# A nanobody against a Paracoccaceae ATP-binding protein

The target is an ATP-binding protein from Paracoccaceae, possibly a single domain of it.

Target sequence: MRDSFSVTFLASETEARERVCAVAQRLRRAGIATERAGEIELTLAEAVNNVVEHAYAGAAPGPVRLCCDLDGRRLGVRICDLGLALPEGRPPRGKAADLSCPRADLPEGGFGWFLIRAFASSVRYDRCRGRNVLALRFDL

Starting nanobody, numbered sequentially along the chain: EVQLVESGGGQVETGGSLRLSCQASGSLFDLFSVAWFRQRPGKEREFVATIIISSSIKTYGSSVKGRFTISRDNAKSTVYLQMNSLKPEDTAVYYCYAMQDLSDSWGQGTQVTVSS

Co-folded model of the target and the binder:
């Protein structure tokens, strides 16, 4: 069964959270195991949060499009925004969490990218006519 | 798919002003956002400004913030870019871009040339 959908939303913490939650619910309705849907939800939350914090630099939020393509074996997610390119033109490698640190000191961006790469089977970044496109793939 | 038509480009001296218009083929309320992009000579297309139609939230690229203003006229289905304090670096083809859930659309572009 193939299911493709997309939504546009404001790059705000509240709207980002709502849209990611809705994707996770749609995965569960499509029969994805609860644990796997949770991993994907957490991963998408980190990826979209990076867009919210970086693309528009904490200024007034701008538009984001989230495109999902689900089949019985894979989920593809493309996150498009109009904002700033990633600092090095690519996603960071990420940093594993240091469990000896207080939780308040954990690196949000570095840990988020570590998480994304741990749960996604691929991570690609492109700029297309001045827009950012972050593409994630998940094996189900 | 919405059609977008830009106008208002031309040649102006450093420090001058121009106002670009982007007219949409239908109601602006059918769109999530409208943005202006530009492509400077030898550069990739880059974000200039955007307006979220439902909320009128506006966001600007750092190189134009304070000099450029995006606005709209819903009755005319038109989005504007007021460009003040123009610099030679602002010389570019300016494009209107509209985003919807299932599609996006680009205008044909309008040339802005800022002379020294």
């Amino acid at each position: 069964m193939r299911d493709s959908f997309s939504v546009t939303f404001l790059a705000s913490e509240t709207e980002a959270r709502e849209r990611v939650c809705a994707v996770a619910q749609r995965l569960r309705r499509a029969g994805i195991a609860t644990e796997r849907a949770g991993e994907i939800e957490l991963t998408l939350a980190e990826a979209v949060n990076n867009v919210v914090e970086h693309a528009y630099a904490g200024a007034a939020p701008g538009p984001v499009r989230l495109c999902c393509d689900l089949d019985g074996r894979r989920l593809g997610v493309r996150i498009c925004d109009l904002g700033l390119a990633l600092p090095e033109g690519r996603p960071p490698r990420g940093k594993a969490a240091d469990l000896s640190c207080p939780r308040a000191d954990l690196p949000e961006g570095g840990f988020g990218w570590f998480l994304i790469r741990a749960f996604a089977s691929s991570v690609r970044y492109d700029r297309c006519r001045g827009r950012n496109v972050l593409a994630l793939r998940f094996d189900l | 798919e919405v059609q977008l038509v830009e106008s208002g480009g031309g040649q102006v001296e450093t420090g001058g002003s121009l106002r670009l218009s982007c007219q949409a083929s239908g109601s602006l309320f059918d769109l999530f956002s409208v943005a202006w992009f530009r492509q400077r000579p030898g550069k990739e297309r880059e974000f200039v400004a955007t307006i979220i139609i439902s909320s009128s939230i506006k966001t600007y690229g750092s190189s134009v913030k304070g000099r450029f203003t995006i606005s709209r006229d819903n009755a005319k289905s038109t989005v504007y870019l007021q460009m003040n304090s123009l610099k030679p670096e602002d010389t570019a083809v300016y494009y209107c871009y509209a985003m919807q859930d299932l599609s996006d659309s680009w205008g044909q572009g309008t040339q802005v040339t800022v002379s020294s």

All structures here are predictions, and each outcome comes from scoring a modelled interface, not from a measurement.

## CDR1, CDR3 and the target's strands

The first variant changes the nanobody with F32N, A35N, Q100N and D101S, and scores far below the starting design. Originally, F32 in CDR1 rests against target T8, F9 and P63, while D101 in CDR3 hydrogen-bonds to target S6 and T8. The variant has no reliable bound structure, so its contacts are unknown, but trading an aromatic ring for a small polar amide plausibly costs packing.

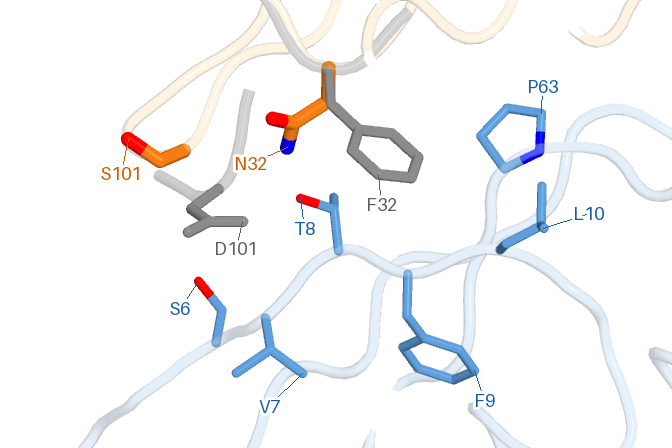
F32N and D101S are overlaid on the earlier pose near target S6, T8, F9 and P63, with old side chains gray, new ones orange and target residues blue. Here and below, any dashes link polar atoms that lie close in one sampled model; the description keeps to bonds found in a majority of the models.

Combining I57M, Q100Y, D101W and D104Y is predicted to weaken binding greatly. Three bulky aromatics enter CDR3, one replacing the aspartate at 104 that forms a salt bridge with target R131. Lost charge pairing and crowding are both possible causes, though the nanobody's placement is too uncertain to check.

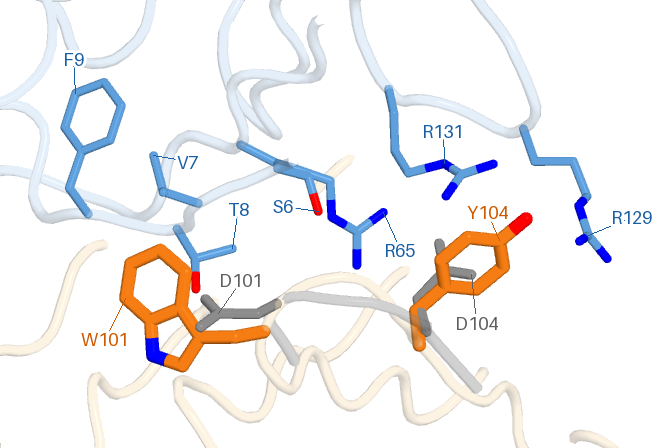
D101W and D104Y are laid onto the earlier pose beside target S6, T8, R65 and R131.

With F32L, Y97I and D101E, predicted affinity is much lower. Y97 in CDR3 normally lies against target L82 and R131 and hydrogen-bonds to the arginine. Isoleucine has neither its ring nor its hydroxyl, and leucine removes another ring at 32. No dependable complex emerges, suggesting that hydrophobicity alone may not be enough.

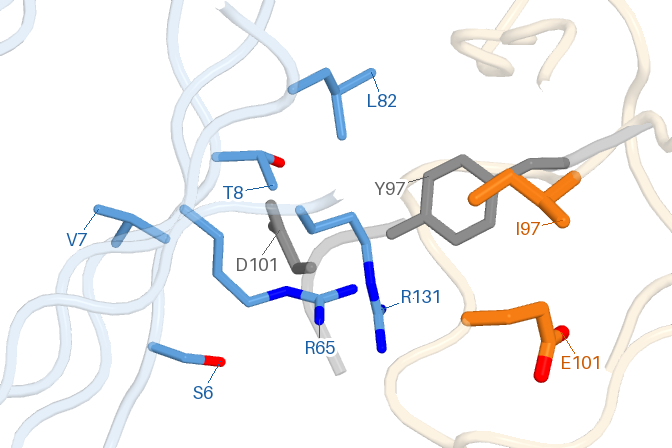
D101E and Y97I are superimposed on the earlier pose near target T8, R65, L82 and R131.

S33D, I57P, Y97D and L102R together score far below the running best, which is still the starting design. The aspartates put charge where S33 met target P63 and Y97 met target L82, and proline replaces a CDR2 side chain touching target L10. Burying charge against nonpolar groups is generally costly, but the new arrangement is unresolved.

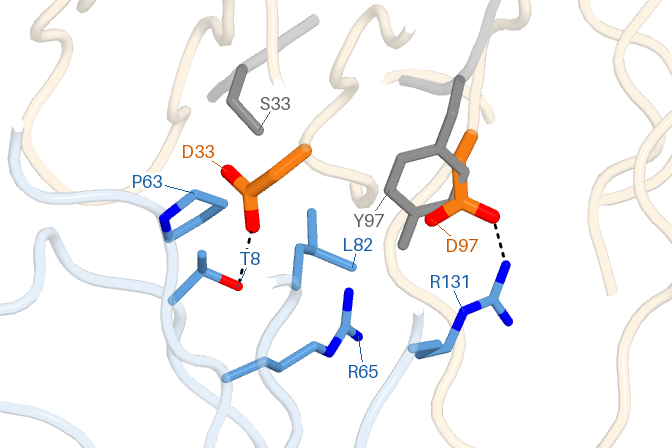
Y97D and S33D appear with target P63, R65, L82 and R131.

## CDR2 and the surface around target L10

The modelled interaction gets weaker with I52V and Q100F. I52 in CDR2 contacts target L10 and P63, and valine is one carbon smaller. Q100 bonds to target R65 through its backbone, which phenylalanine could also do. Without a trustworthy pose, neither change can be singled out.

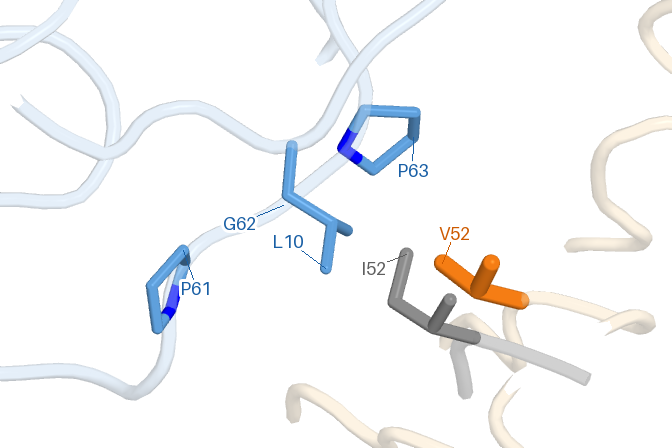
I52V is shown beside target L10, P61, G62 and P63.

A variant carrying F32L, I57A and D104Y has much lower predicted affinity. It removes the ring beside target T8, F9 and P63, shortens the side chain touching L10, and gives up the charge paired with R131. These losses may add up, and the prediction settles on no clear binding position.

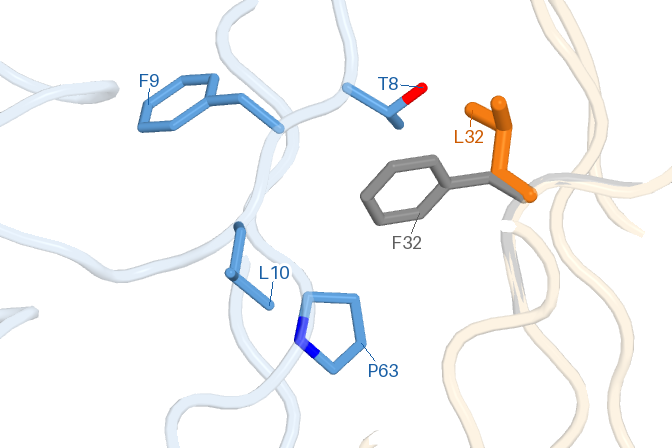
F32L is overlaid on the earlier pose among target T8, F9, L10 and P63.

A35W, T59F, M99T and D101S are predicted to weaken binding sharply. In the running best, T59 touches target Y56 and hydrogen-bonds to the backbone of target A60 and P61, while M99 reaches across target T8, P63, R65 and L82. Phenylalanine lacks threonine's hydroxyl, and threonine lacks methionine's reach. Either could matter, as could the bulk added at 35, but the new contacts cannot be read reliably.

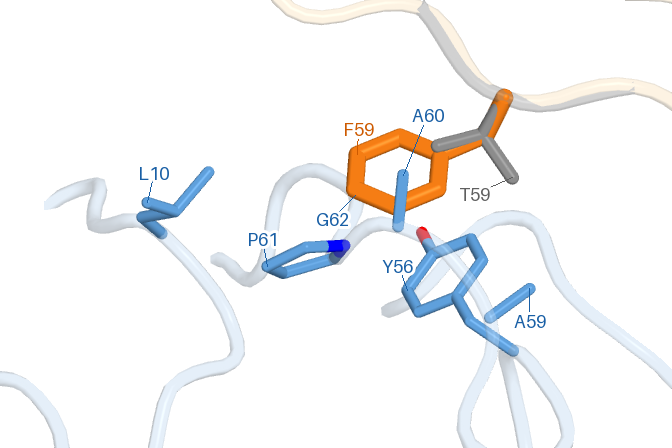
T59F is laid onto the earlier pose near target Y56, A60, P61 and G62.

## CDR3 beside target S6 and T8

With F29S, V34M and D101P, the nanobody scores above the running best, and all three changes carry forward. Neither CDR1 position, 29 or 34, makes steady target contact before or after. P101 keeps the backbone hydrogen bond to target S6 but loses the aspartate's bonds to T8, so those appear dispensable here. Elsewhere, nanobody T50 gains contact with target P63. Proline may stiffen CDR3 in a useful shape, although the CDR1 changes could also help indirectly.

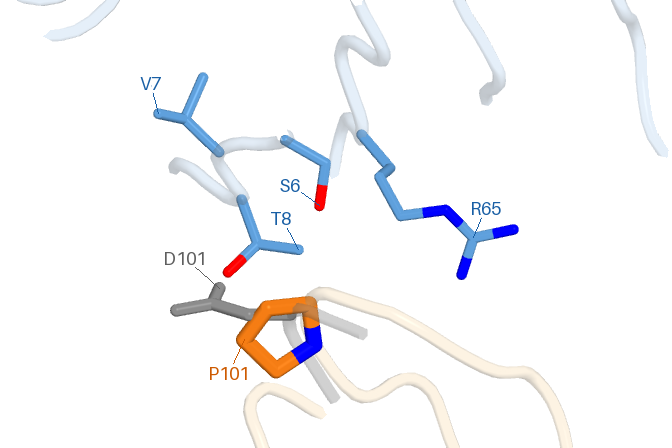
D101P is shown with target S6, V7, T8 and R65.

## The target's A60–P63 loop and its neighbours

Adding I52P and T59H makes the modelled interaction much weaker. Proline replaces the isoleucine against target L10 and P63 and may distort CDR2. Histidine can form hydrogen bonds, but may be too large to reproduce threonine's fit against target A60 and P61. No credible pose is available to test either idea.

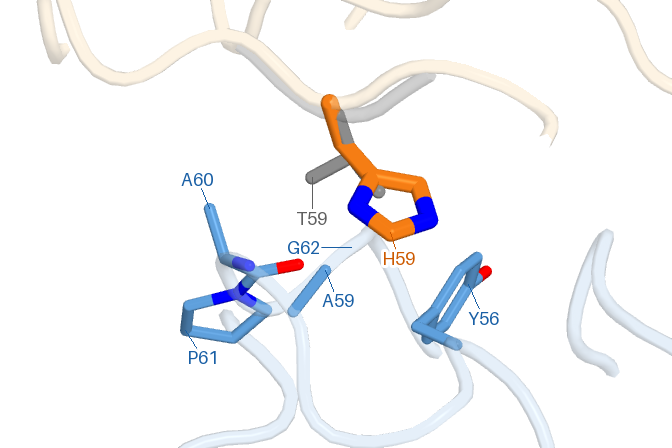
T59H is superimposed on the earlier pose beside target Y56, A60 and P61.

The combination of I52V, Q100F and L102T scores below the running best. V52 still touches target L10 but loses P63, and nanobody M99 loses target T8. F100 retains the backbone bond to target R65, while T102 only grazes S6 and R65. Thinner packing may explain the drop in this setting.

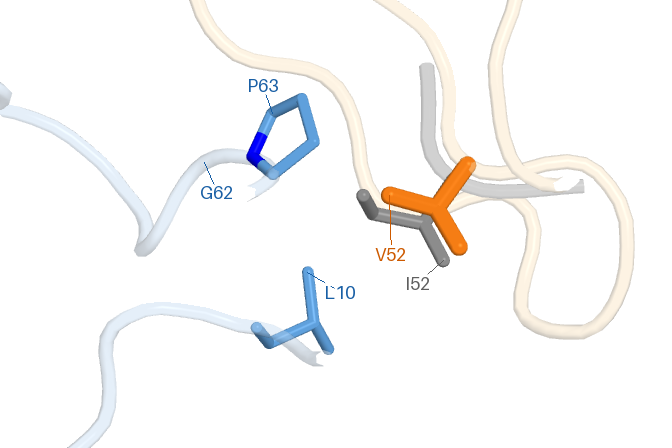
I52V appears next to target L10, G62 and P63.

Predicted affinity is far lower with F32L, I52V, T59M and D104E. In the running best, D104 pairs with both R65 and R131 of the target; glutamate keeps the charge but extends its reach. Methionine at 59 has no hydroxyl for the target loop, and the ring at 32 disappears again. The bound arrangement is uncertain, leaving each change's share unknown.

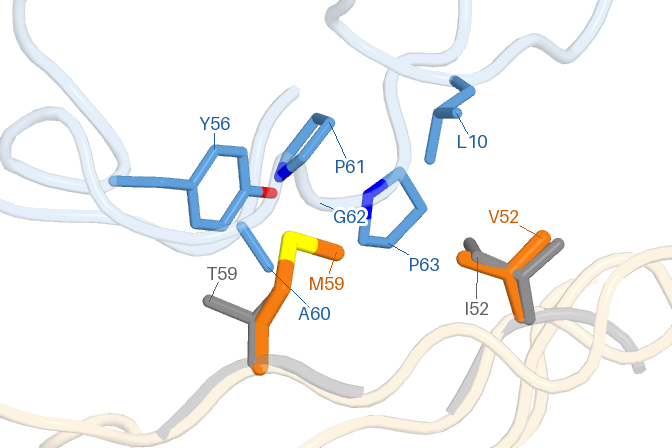
T59M and I52V are overlaid on the earlier pose near target L10, Y56, A60, P61 and P63.

S33A, S55V, K58P and Q100F are predicted to strengthen binding, and this variant becomes the running best. A33 touches target P63 as serine did, V55 makes no steady contact, P58 still only brushes target A60, and F100 keeps the backbone bond to R65. Nanobody I52 gains target G62, while M99 loses target R65. These contacts do not clearly explain the gain, but Q100F is evidently acceptable in this combination.

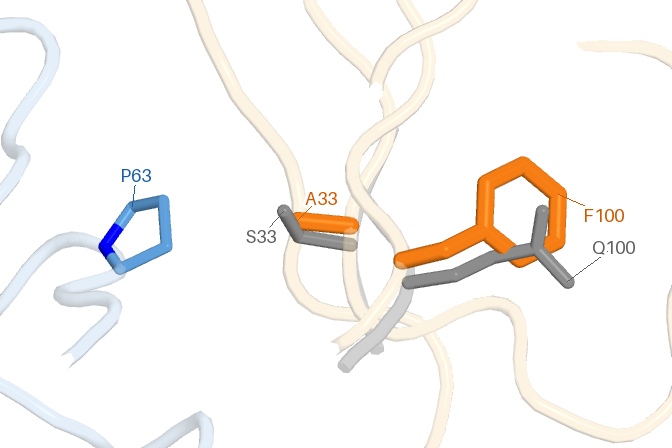
Q100F and S33A are shown with target P63.

A variant with T59S, L102E and S103T scores far below the new running best. S59 touches target A60 and still bonds to its backbone, but loses the hydrogen bond to P61. Where L102 had settled against target S6, glutamate only skims S6 and R65, and T103 preserves the backbone bond to R65. Threonine's methyl group may help aim the hydroxyl at 59, though the lost leucine packing could matter too.

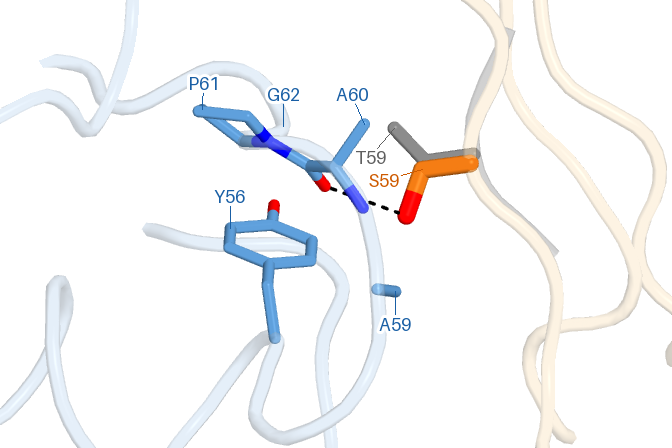
T59S appears beside target Y56, A60, P61 and G62.

F32L, I52W and P101Y make the modelled interaction far weaker. I52 fits against target L10, G62 and P63, where tryptophan may be too bulky. Tyrosine removes proline's backbone constraint beside target S6 and T8, and leucine again replaces the ring at 32. These remain possible explanations, since the variant cannot be placed with confidence.

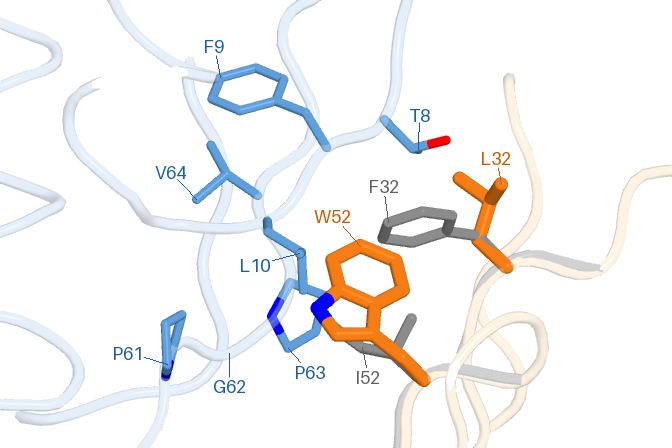
I52W and F32L are laid onto the earlier pose near target T8, F9, L10, G62 and P63.

With I52V and V55F, predicted affinity is higher, and both changes are kept. V52 holds target L10 and P63 while giving up G62. F55 now lies against target L10, from a position that had no steady contact, and nanobody M99 regains target R65. The added ring may compensate for the smaller residue at 52, which would fit the lower scores of I52V variants lacking it, but neither change is tested alone.

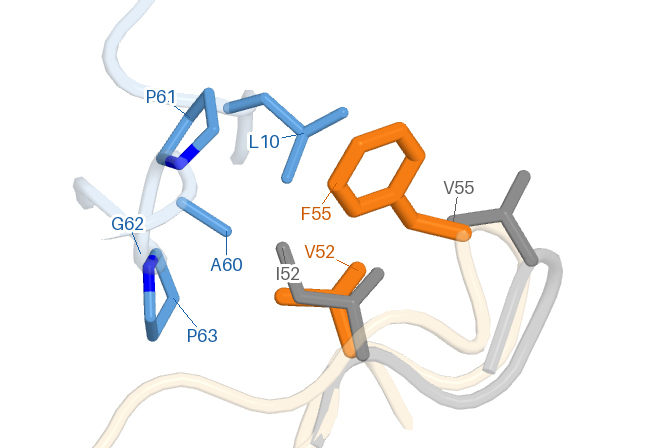
I52V and V55F are shown with target L10, G62 and P63.

## What this target wants from a binder

That variant is the best overall and scores far above the starting design, with a confidently predicted interface. It differs from the start by F29S, S33A, V34M, I52V, S55F, K58P, Q100F and D101P.

Final nanobody: EVQLVESGGGQVETGGSLRLSCQASGSLSDLFAMAWFRQRPGKEREFVATIVISFSIPTYGSSVKGRFTISRDNAKSTVYLQMNSLKPEDTAVYYCYAMFPLSDSWGQGTQVTVSS

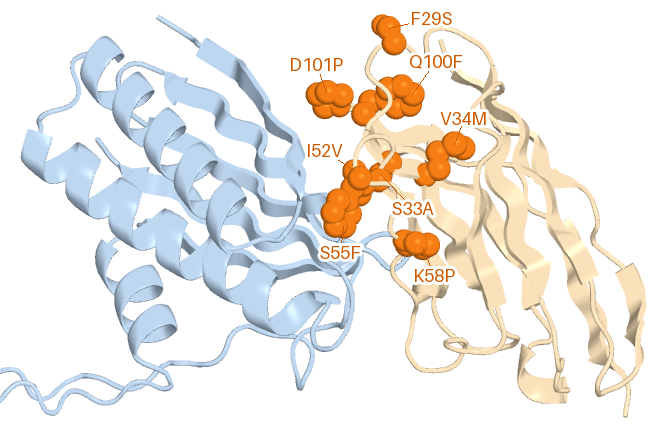
The whole final complex shows the target in pale blue and the nanobody in pale orange, with side chains that differ from the start as orange spheres.

The predictions favor nonpolar packing around target L10 and P63. The nanobody supplies an aromatic F32 over target T8, F9 and P63, compact A33 and T50 beside P63, and a branched V52 with an aromatic F55 against L10. Its flexible M99 spans target P63, R65 and L82. Nanobody F37, F47 and Y97 also cover L82, while W106 lies against target R129 and R131.

Among polar contacts, the favored designs keep threonine at 59 for the backbone of target A60 and P61, and aspartate at 104 for target R65 and R131. CDR3 positions 100, 101 and 103 hydrogen-bond through their backbones, so loop shape may matter more there than side-chain polarity.

The predictions argue against removing the rings at 32 and 97, replacing T59 or D104, shortening M99, putting aspartate at 33, or placing proline or tryptophan at 52. Because every variant combines changes, these are patterns across the predictions, and no single position's effect is isolated.